# Mutating an antibody Fv against SirA

The target was the SirA protein from Pasteurellaceae. The binding site covered its N-terminal strand, the neighbouring strands and part of a helix.

Target sequence: MQYRLDLTGYICPLPLLMARQVLDKLEKGAILTLFLNHTSAVTDFVSLCEQQGYQLISTENSADKFILTIKK

Starting Fv: VH: QVQLQQSGAEVKKPGESLKISCKGSGYTFTDHDIGWVRQMPGKGLEWMGIIDPRHDYIRYSPSFQGQVTISADKSISTAYMQWSSLKASDTAMYYCARVGTEFLSPDRWYKLSGYDIWGQGTMVTVSS VL: DIQMTQSPSTLSASVGDRVTITCRASQSIYSKLAWYQQKPGKAPKLLIYQASKLQSGVPSRFSGSESGTEFTLTISSLQPDDFATYYCQQGYIYPYTFGQGTKLEIK

Co-folded model of the target and the binder:
Amino acid sequence: MQYRLDLTGYICPLPLLMARQVLDKLEKGAILTLFLNHTSAVTDFVSLCEQQGYQLISTENSADKFILTIKK
Amino acid sequence: QVQLQQSGAEVKKPGESLKISCKGSGYTFTDHDIGWVRQMPGKGLEWMGIIDPRHDYIRYSPSFQGQVTISADKSISTAYMQWSSLKASDTAMYYCARVGTEFLSPDRWYKLSGYDIWGQGTMVTVSS
Amino acid sequence: DIQMTQSPSTLSASVGDRVTITCRASQSIYSKLAWYQQKPGKAPKLLIYQASKLQSGVPSRFSGSESGTEFTLTISSLQPDDFATYYCQQGYIYPYTFGQGTKLEIK
């Protein structure tokens, strides 16, 4: 399944906690695209993926957001 | 009444540029991705790419990467496809289509579904 | 890239027949499959999404099912309005891909 989670309205540490909660609920093989503002540290999400065995498919950095794609 | 209205048919020569449009109405434009689909005369459907107009997040099919530009202007609820230099092989019908969105929480967490609304198509003919 | 293989390419049937169209994915797509109907000169119309969910406004004679990487569109009792070309599409991983289509013709 393709899912989107827009966390651009939240600041650290809420985005990481909310992303963890959503990923816990998703089925195996789900694709989640996260939209984050620049107050989030992308490295925290890299660590989350490593710890949980998720695949970080891509990261993008634009002027006003980070966009991360994760496969559970 | 949810609809996508595409710009009119185009007759062009090889090497010319073209920008076609897809205007959404009757729904919140930024709540839905817009996809683009090519259908060559007598052929099947080909996925070209998609844009999330809220986040300006774009993905292309490898077959079309570098050959077209997808964009959107959310202030006028319009998505675009643009060629810098048309080829005769670009002769086709071009559809835009809206991705269905199922919100799992208000305005934050959502699931993408199929292309639930389609534009009427823009016929592009490229010949010398 | 995920290939979607439709069969048959053409299907002849009579009004009232039960027809099935099959689409096979080259890898697991976790139910992320849609079925579209297209009539000549018209835009495609969504029939089924998420492999088996009926789109609003689509007659209940249409249904979808899945088994592993094989997906089936069934029309339980064919109506005159159902003669068209049908496409499956996977929406799991970019690039999204369509099957080559199945043309359903009057016998």
């Amino acid at each position: 399944m393709q899912y989107r989670l827009d966390l651009t309205g939240y600041i650290c540490p809420l985005p990481l906690l909310m992303a963890r909660q959503v990923l816990d609920k998703l089925e195996k093989g789900a694709i989640l695209t996260l939209f984050l503002n620049h107050t989030s540290a992308v490295t925290d999400f890299v660590s989350l993926c490593e710890q949980q065995g998720y695949q970080l498919i891509s990261t993008e950095n634009s002027a006003d957001k980070f966009i991360l794609t994760i496969k559970k | 009444q949810v609809q996508l209205q595409q710009s009119g048919a185009e007759v062009k020569k090889p090497g010319e540029s073209l920008k076609i449009s897809c205007k959404g109405s009757g729904y919140t434009f930024t709540d839905h991705d817009i996809g683009w689909v090519r259908q060559m005369p007598g052929k099947g459907l080909e996925w070209m790419g998609i844009i999330d107009p809220r986040h300006d997040y774009i993905r292309y099919s490898p077959s079309f990467q570098g050959q077209v530009t997808i964009s959107a202007d959310k202030s006028i609820s319009t998505a675009y496809m643009q060629w810098s230099s048309l080829k005769a092989s670009d002769t086709a019908m071009y559809y835009c289509a809206r991705v269905g969105t199922e919100f799992l929480s208000p305005d934050r967490w959502y699931k993408l579904s199929g292309y639930d609304i389609w534009g009427q198509g823009t016929m592009v003919t490229v010949s010398s | 890239d995920i290939q979607m293989t439709q069969s048959p390419s053409t299907l002849s049937a009579s009004v009232g027949d039960r027809v099935t169209i099959t689409c096979r994915a080259s890898q697991s797509i976790y139910s992320k499959l849609a079925w579209y109907q297209q009539k000549p000169g018209k835009a495609p119309k969504l029939l089924i999404y998420q492999a088996s969910k009926l789109q609003s406004g689509v007659p209940s004679r249409f249904s979808g099912s899945e088994s592993g990487t094989e997906f089936t569109l069934t029309i339980s009792s064919l109506q005159p309005d159902d003669f068209a070309t049908y496409y499956c599409q996977q929406g799991y991983i970019y690039p999204y891909t369509f099957g080559q289509g199945t043309k359903l013709e009057i016998k």

All structures and binding changes here were a computational model's predictions, not observations. Numbering runs sequentially along each chain rather than by an antibody scheme. Binder residues are marked VH or VL, and unmarked residues belong to the target.

In the starting model, CDR-H3 ran along the strand from Gln2 to Asp6, VH Asp33 and Asp52 formed salt bridges with Arg4, and VL lay near Met1 and Gly29.

## VH Leu33 and Asn57, VL Asp31 and Arg96

This mutant had leucine in place of VH Asp33, asparagine in place of VH Tyr57, aspartate in place of VL Ser31 and arginine in place of VL Tyr96. VH Asp33 had paired with Arg4, and VH Tyr57 had rested against Arg4, Thr33, Phe35 and Ile67. VL Ser31 had no stable contact, and VL Tyr96 only grazed Gln2.

The change was predicted to hurt binding severely. No reliable pose emerged, but losing a salt bridge and a broad aromatic contact together was a plausible cause.

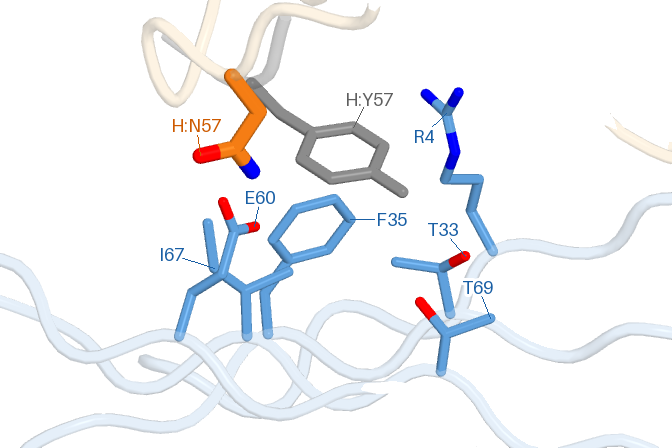
Asparagine (orange) in place of VH Tyr57 (gray), overlaid on the parent pose near target Arg4, Thr33, Phe35 and Ile67 (blue). The close-ups each come from a single predicted structure, whose polar contacts are dashed; a bond that most other predictions lack is treated as absent in the text.

## VH Lys57, Pro107 and Arg111, VL Tyr91

Lysine went in place of VH Tyr57, proline in place of VH Asp107, arginine in place of VH Lys111 and tyrosine in place of VL Gly91. Besides the VH Tyr57 contacts, the old residues had brushed Asp6, packed against Tyr3 and brushed Gln2, respectively.

Predicted binding decreased. VH Lys57 paired with Glu60 but kept only Ile67 of the old packing partners. VH Pro107 reached Leu5, Met18 and Val22, VH Arg111 stayed on Tyr3, and VL Tyr91 found no lasting partner. The gains apparently did not offset the lost aromatic packing and loosened VL contacts at Met1 and Gln2.

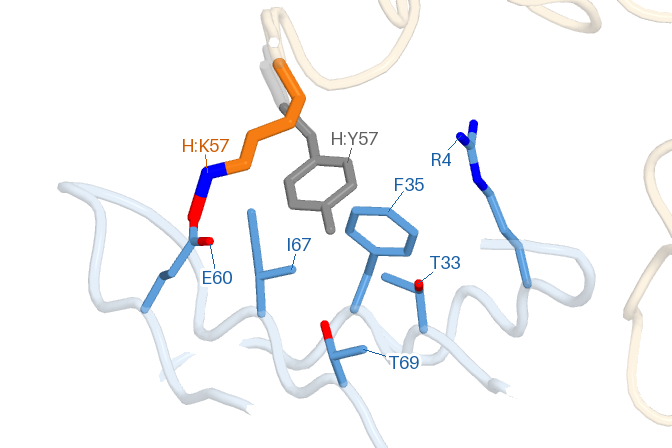
Lysine in place of VH Tyr57, with target Phe35, Glu60 and Ile67.

## VL Asn50 and Trp96

The mutations were asparagine in place of VL Gln50, which lay against Met1, and tryptophan in place of VL Tyr96, at the fringe of Gln2.

Per the model, they probably left affinity about unchanged. Both contacts persisted, suggesting that these peripheral positions tolerated similar side chains.

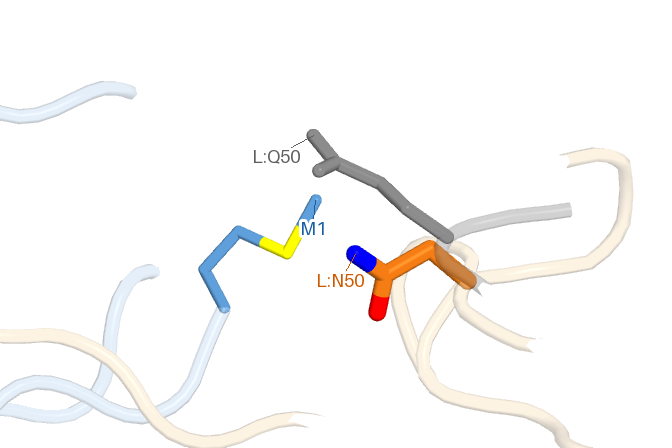
Asparagine in place of VL Gln50, beside target Met1.

## VH Asn52 and Arg112

This mutant carried asparagine in place of VH Asp52, a salt-bridge partner of Arg4, and arginine in place of VH Leu112, which had paired backbones with Gln2 and packed against Gln2 and Arg4.

It was predicted to bind much worse, and gave no dependable pose. Removing a negative charge and adding a positive one beside Arg4 probably disfavored docking.

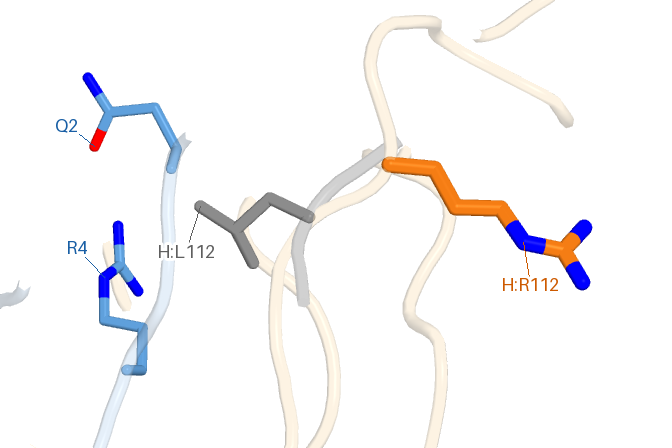
Arginine in place of VH Leu112, overlaid on the parent pose near target Gln2 and Arg4.

## VH Asn107 and Phe108

Asparagine went in place of VH Asp107, which skimmed Asp6, and phenylalanine in place of VH Arg108, which had hydrogen-bonded to Tyr10 and the Asp6 backbone.

The change was predicted to help binding greatly, and this mutant became the parent sequence. VH Phe108 settled against Tyr3, Leu5 and Val22, while VH Asn107 took over the backbone pairing with Asp6. VH Trp109 moved from Val22 and Lys25 to pair with the Arg4 backbone, displacing VH Tyr110. The loop had apparently shifted register, covering a hydrophobic patch with phenylalanine and shedding an acid near Asp6. Neither mutation was tested alone.

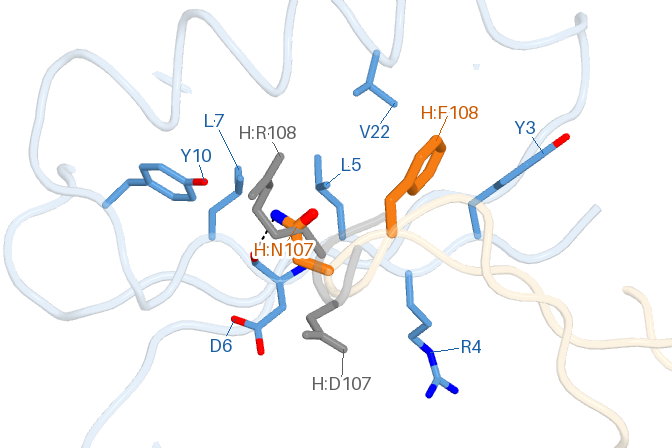
Asparagine in place of VH Asp107 and phenylalanine in place of VH Arg108, with target Tyr3, Leu5, Asp6 and Val22.

## VH Thr108, VL Leu94

The mutant had threonine in place of VH Phe108, on the hydrophobic patch, and leucine in place of VL Tyr94, which hydrogen-bonded to Arg4.

Predicted binding fell sharply. VH Thr108 took the Asp6 backbone bond from VH Asn107, VH Trp109 returned to Val22 and Lys25, and VL Leu94 lost Arg4. Threonine was probably too small and polar to hold the new register.

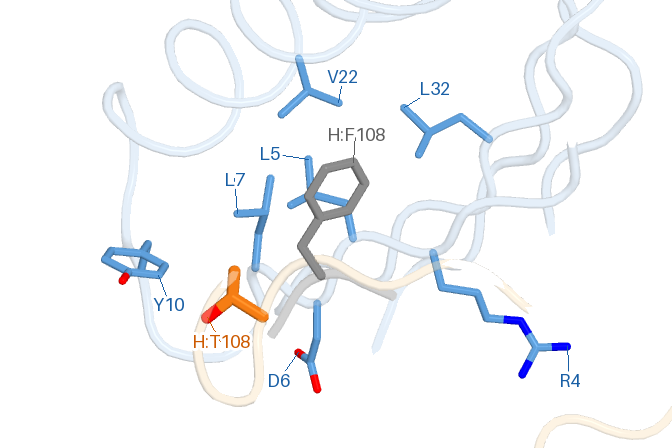
Threonine in place of VH Phe108, with target Leu5, Asp6 and Val22.

## VH Leu52 and Tyr108, VL His92 and Phe94

Leucine went in place of VH Asp52 and phenylalanine in place of VL Tyr94, both formerly Arg4 partners. Tyrosine went in place of VH Phe108 on the patch, and histidine in place of VL Tyr92, which had contacted Gln2, Gly29 and Ile31.

Per the model, affinity probably dropped steeply. VH Tyr108 preserved the patch contacts, but VH Leu52 touched Phe35 instead of Arg4, VL Phe94 had no stable contact, and VL His92 kept only Gln2. Losing two polar partners of Arg4 likely contributed.

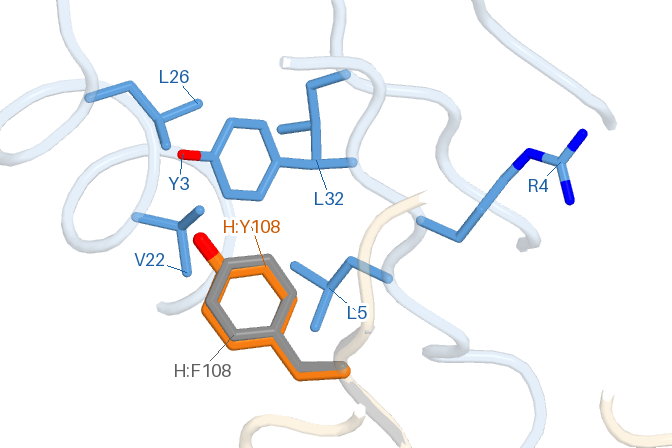
Tyrosine in place of VH Phe108, with target Tyr3, Leu5 and Val22.

## VH Glu109 and Gly111

The mutations were glutamate in place of VH Trp109 and glycine in place of VH Lys111. The tryptophan had paired with the Arg4 backbone and packed against Arg4, Asp6 and Phe35. The lysine had paired with the Gln2 backbone, its charge close to Arg4.

This mutant was predicted to bind far worse, and its pose was uncertain. Lost ring packing, an acid near Asp6 and a more flexible backbone could each have undermined the strand pairing.

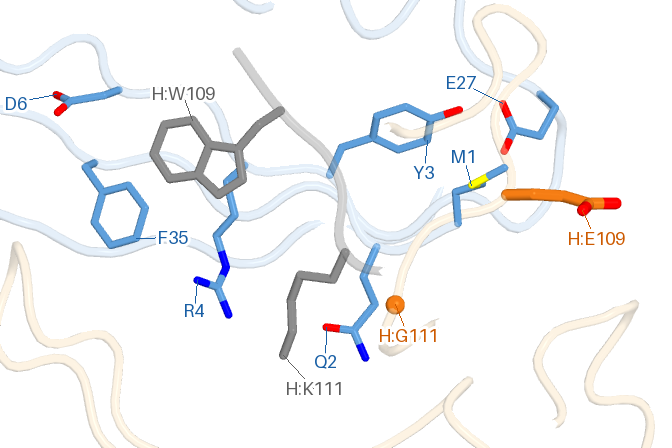
Glutamate in place of VH Trp109 and glycine in place of VH Lys111, overlaid on the parent pose near target Gln2, Arg4, Asp6 and Phe35.

## VH Lys108 and Gln110

Lysine went in place of VH Phe108 on the patch, and glutamine in place of VH Tyr110, which lay against Met1 and Tyr3.

The change was predicted to hurt binding badly. VH Lys108 turned to Tyr10 and the Asp6 backbone, and VH Gln110 paired with the Arg4 backbone. This resembled the starting register, again suggesting that the shifted loop needed a hydrophobic anchor.

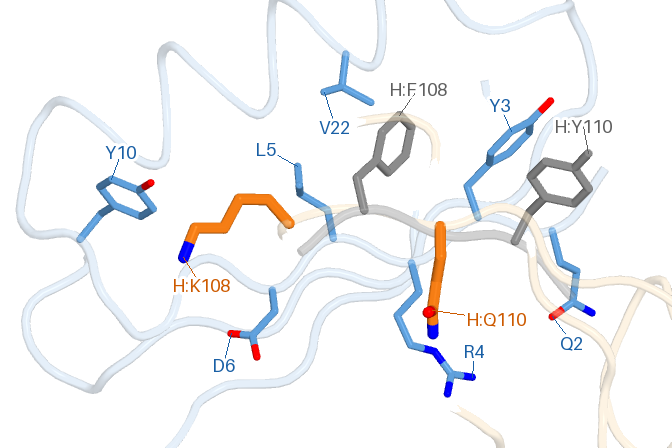
Lysine in place of VH Phe108 and glutamine in place of VH Tyr110, with target Arg4, Asp6 and Tyr10.

## VH Val57 and Tyr108, VL Ser91 and Trp94

This mutant had valine in place of VH Tyr57, which by now also hydrogen-bonded to Thr69, and tyrosine in place of VH Phe108 on the patch. It also had serine in place of VL Gly91, near Gln2, and tryptophan in place of VL Tyr94, the Arg4 partner.

Computed binding decreased. VH Tyr108 held the patch and VL Ser91 gained a backbone hydrogen bond to Gln2, but VH Val57 reached only Phe35 and Ile67, and VL Trp94 lost Arg4. The two missing tyrosines probably outweighed the gain.

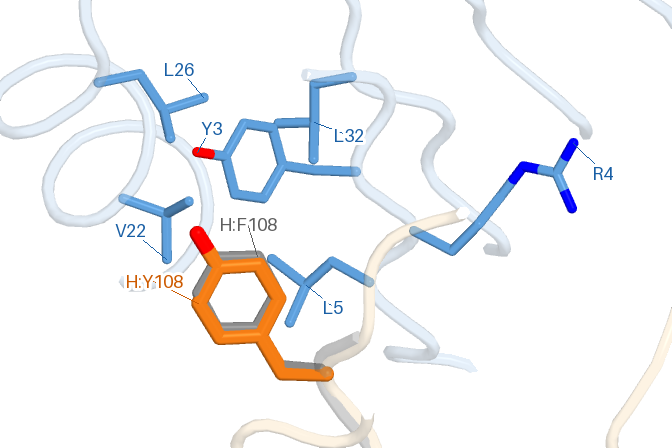
Tyrosine in place of VH Phe108, facing target Tyr3, Leu5 and Val22.

## VL Val30 and Lys91

Valine went in place of VL Tyr30, which rested on Gly29, and lysine in place of VL Gly91, which grazed Gln2.

Per the model, the pair probably lowered affinity a great deal. VL Val30 made only glancing contacts. VL Lys91 gained a backbone bond to Gln2, but VL Tyr94 lost Arg4, perhaps because the long, positive side chain disturbed that region.

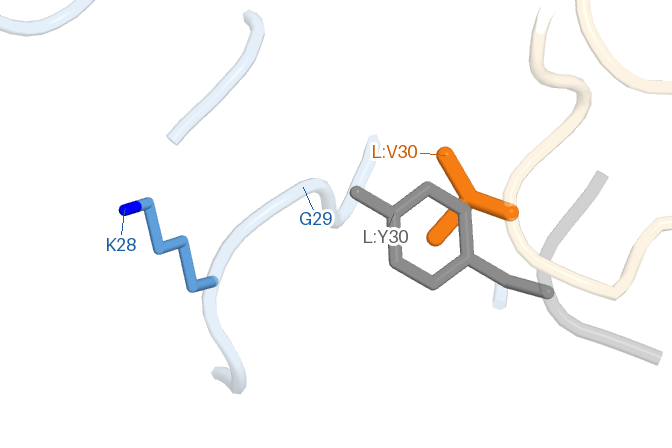
Valine in place of VL Tyr30, near target Lys28 and Gly29.

## VH His33 and Thr54

The mutations were histidine in place of VH Asp33, salt-bridged to Arg4, and threonine in place of VH Arg54, which brushed Asp6.

The mutant was predicted to bind much worse. Both new residues merely skimmed Arg4, and VH His55, Tyr57 and Trp109 each lost a packing contact. The missing salt bridge was the likeliest cause.

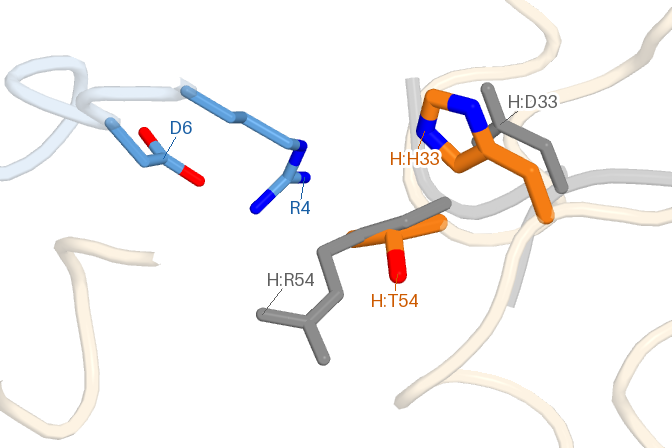
Histidine in place of VH Asp33 and threonine in place of VH Arg54, with target Arg4 and Asp6.

## VH Ser52 and Ile55, VL Ala91 and Trp92

Serine went in place of VH Asp52, the Arg4 partner, and isoleucine in place of VH His55, which had hydrogen-bonded to Asp6 and Lys65 and touched Phe35. Alanine went in place of VL Gly91, near Gln2, and tryptophan in place of VL Tyr92, which had contacted Gln2, Gly29 and Ile31.

The change was predicted to hurt binding severely. Without a trustworthy pose, the lost polar links to Arg4 and Asp6 remained only a likely explanation.

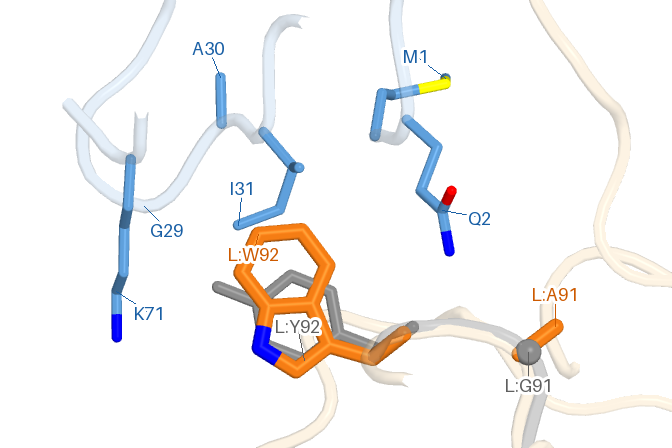
Alanine in place of VL Gly91 and tryptophan in place of VL Tyr92, overlaid on the parent pose near target Gln2, Gly29 and Ile31.

## VH Arg110 and Gln111, VL Asn53 and Asp91

This mutant had arginine in place of VH Tyr110, which lay on Met1 and Tyr3, and glutamine in place of VH Lys111, which bound Gln2 close to Arg4. It also had asparagine in place of VL Lys53, which had no stable contact, and aspartate in place of VL Gly91, near Gln2.

Predicted binding increased, and this became the parent sequence. VH Arg110 and Gln111 kept the old contacts, and the glutamine added a hydrogen bond to Arg4. Neither VL mutation added a contact. Exchanging repulsion for a hydrogen bond probably helped, though that mutation was not isolated.

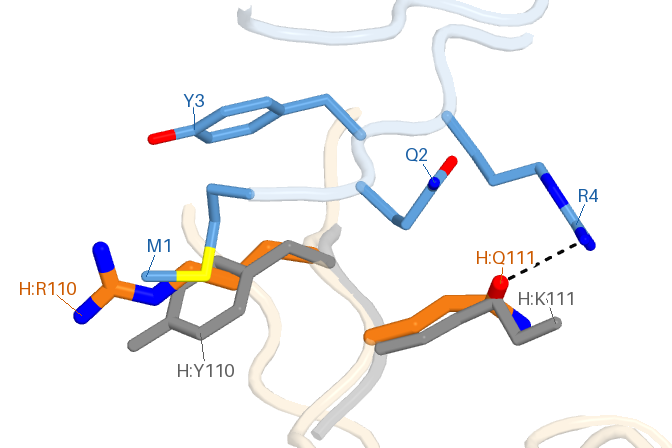
Arginine in place of VH Tyr110 and glutamine in place of VH Lys111, with target Met1, Gln2, Tyr3 and Arg4.

## VH Ser104 and Trp108

Serine went in place of VH Leu104, which packed against Tyr3, and tryptophan in place of VH Phe108 on the patch.

Per the model, affinity probably fell. VH Trp108 additionally reached Arg4, Leu26 and Leu32, but VH Ser104 lost Tyr3, and VH Tyr57 and Gln111 lost Arg4. Either the missing leucine or crowding by the larger ring could have been responsible.

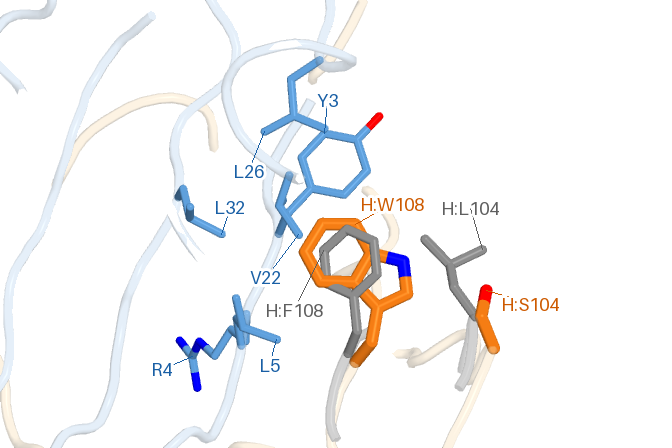
Tryptophan in place of VH Phe108 and serine in place of VH Leu104, with target Tyr3, Leu5, Val22 and Leu26.

## The resulting design and its interface

The best design carried VH Asn107, Phe108, Arg110 and Gln111 with VL Asn53 and Asp91. It had a confidently modelled interface and was predicted to bind far better than the starting Fv.

Final Fv: VH: QVQLQQSGAEVKKPGESLKISCKGSGYTFTDHDIGWVRQMPGKGLEWMGIIDPRHDYIRYSPSFQGQVTISADKSISTAYMQWSSLKASDTAMYYCARVGTEFLSPNFWRQLSGYDIWGQGTMVTVSS VL: DIQMTQSPSTLSASVGDRVTITCRASQSIYSKLAWYQQKPGKAPKLLIYQASNLQSGVPSRFSGSESGTEFTLTISSLQPDDFATYYCQQDYIYPYTFGQGTKLEIK

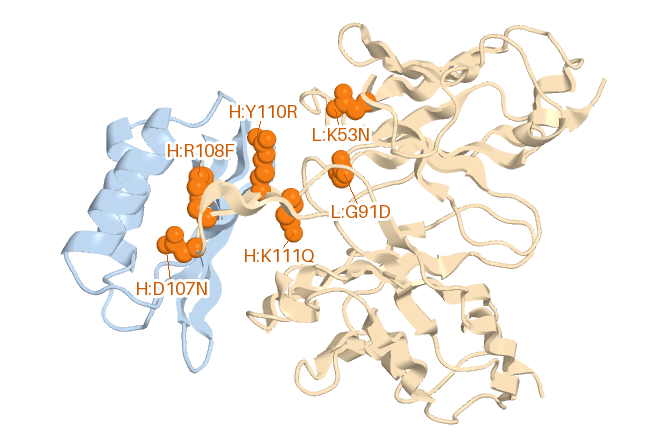
The final complex, with the target pale blue, the binder pale orange and the side chains that differ from the start as orange spheres.

The predictions favored surrounding Arg4 with acidic and neutral polar partners: aspartates at VH 33 and 52, glutamine at VH 111 and tyrosine at VL 94. They favored backbone pairing of VH Asn107, Trp109 and Gln111 with Asp6, Arg4 and Gln2, anchored by VH Phe108 on Tyr3, Leu5 and Val22. Tyrosine kept that anchor's contacts, but appeared only in mutants predicted to bind worse. Rings were also preferred at VH 55 and 57, over Phe35, and tyrosines at VL 30 and 92, by Gly29.

The predictions argued against removing either aspartate, adding positive charge beside Arg4, shrinking the aromatic contacts, or putting a small polar or charged residue at VH 108. Because the mutations came in groups, each single-position preference remained an inference.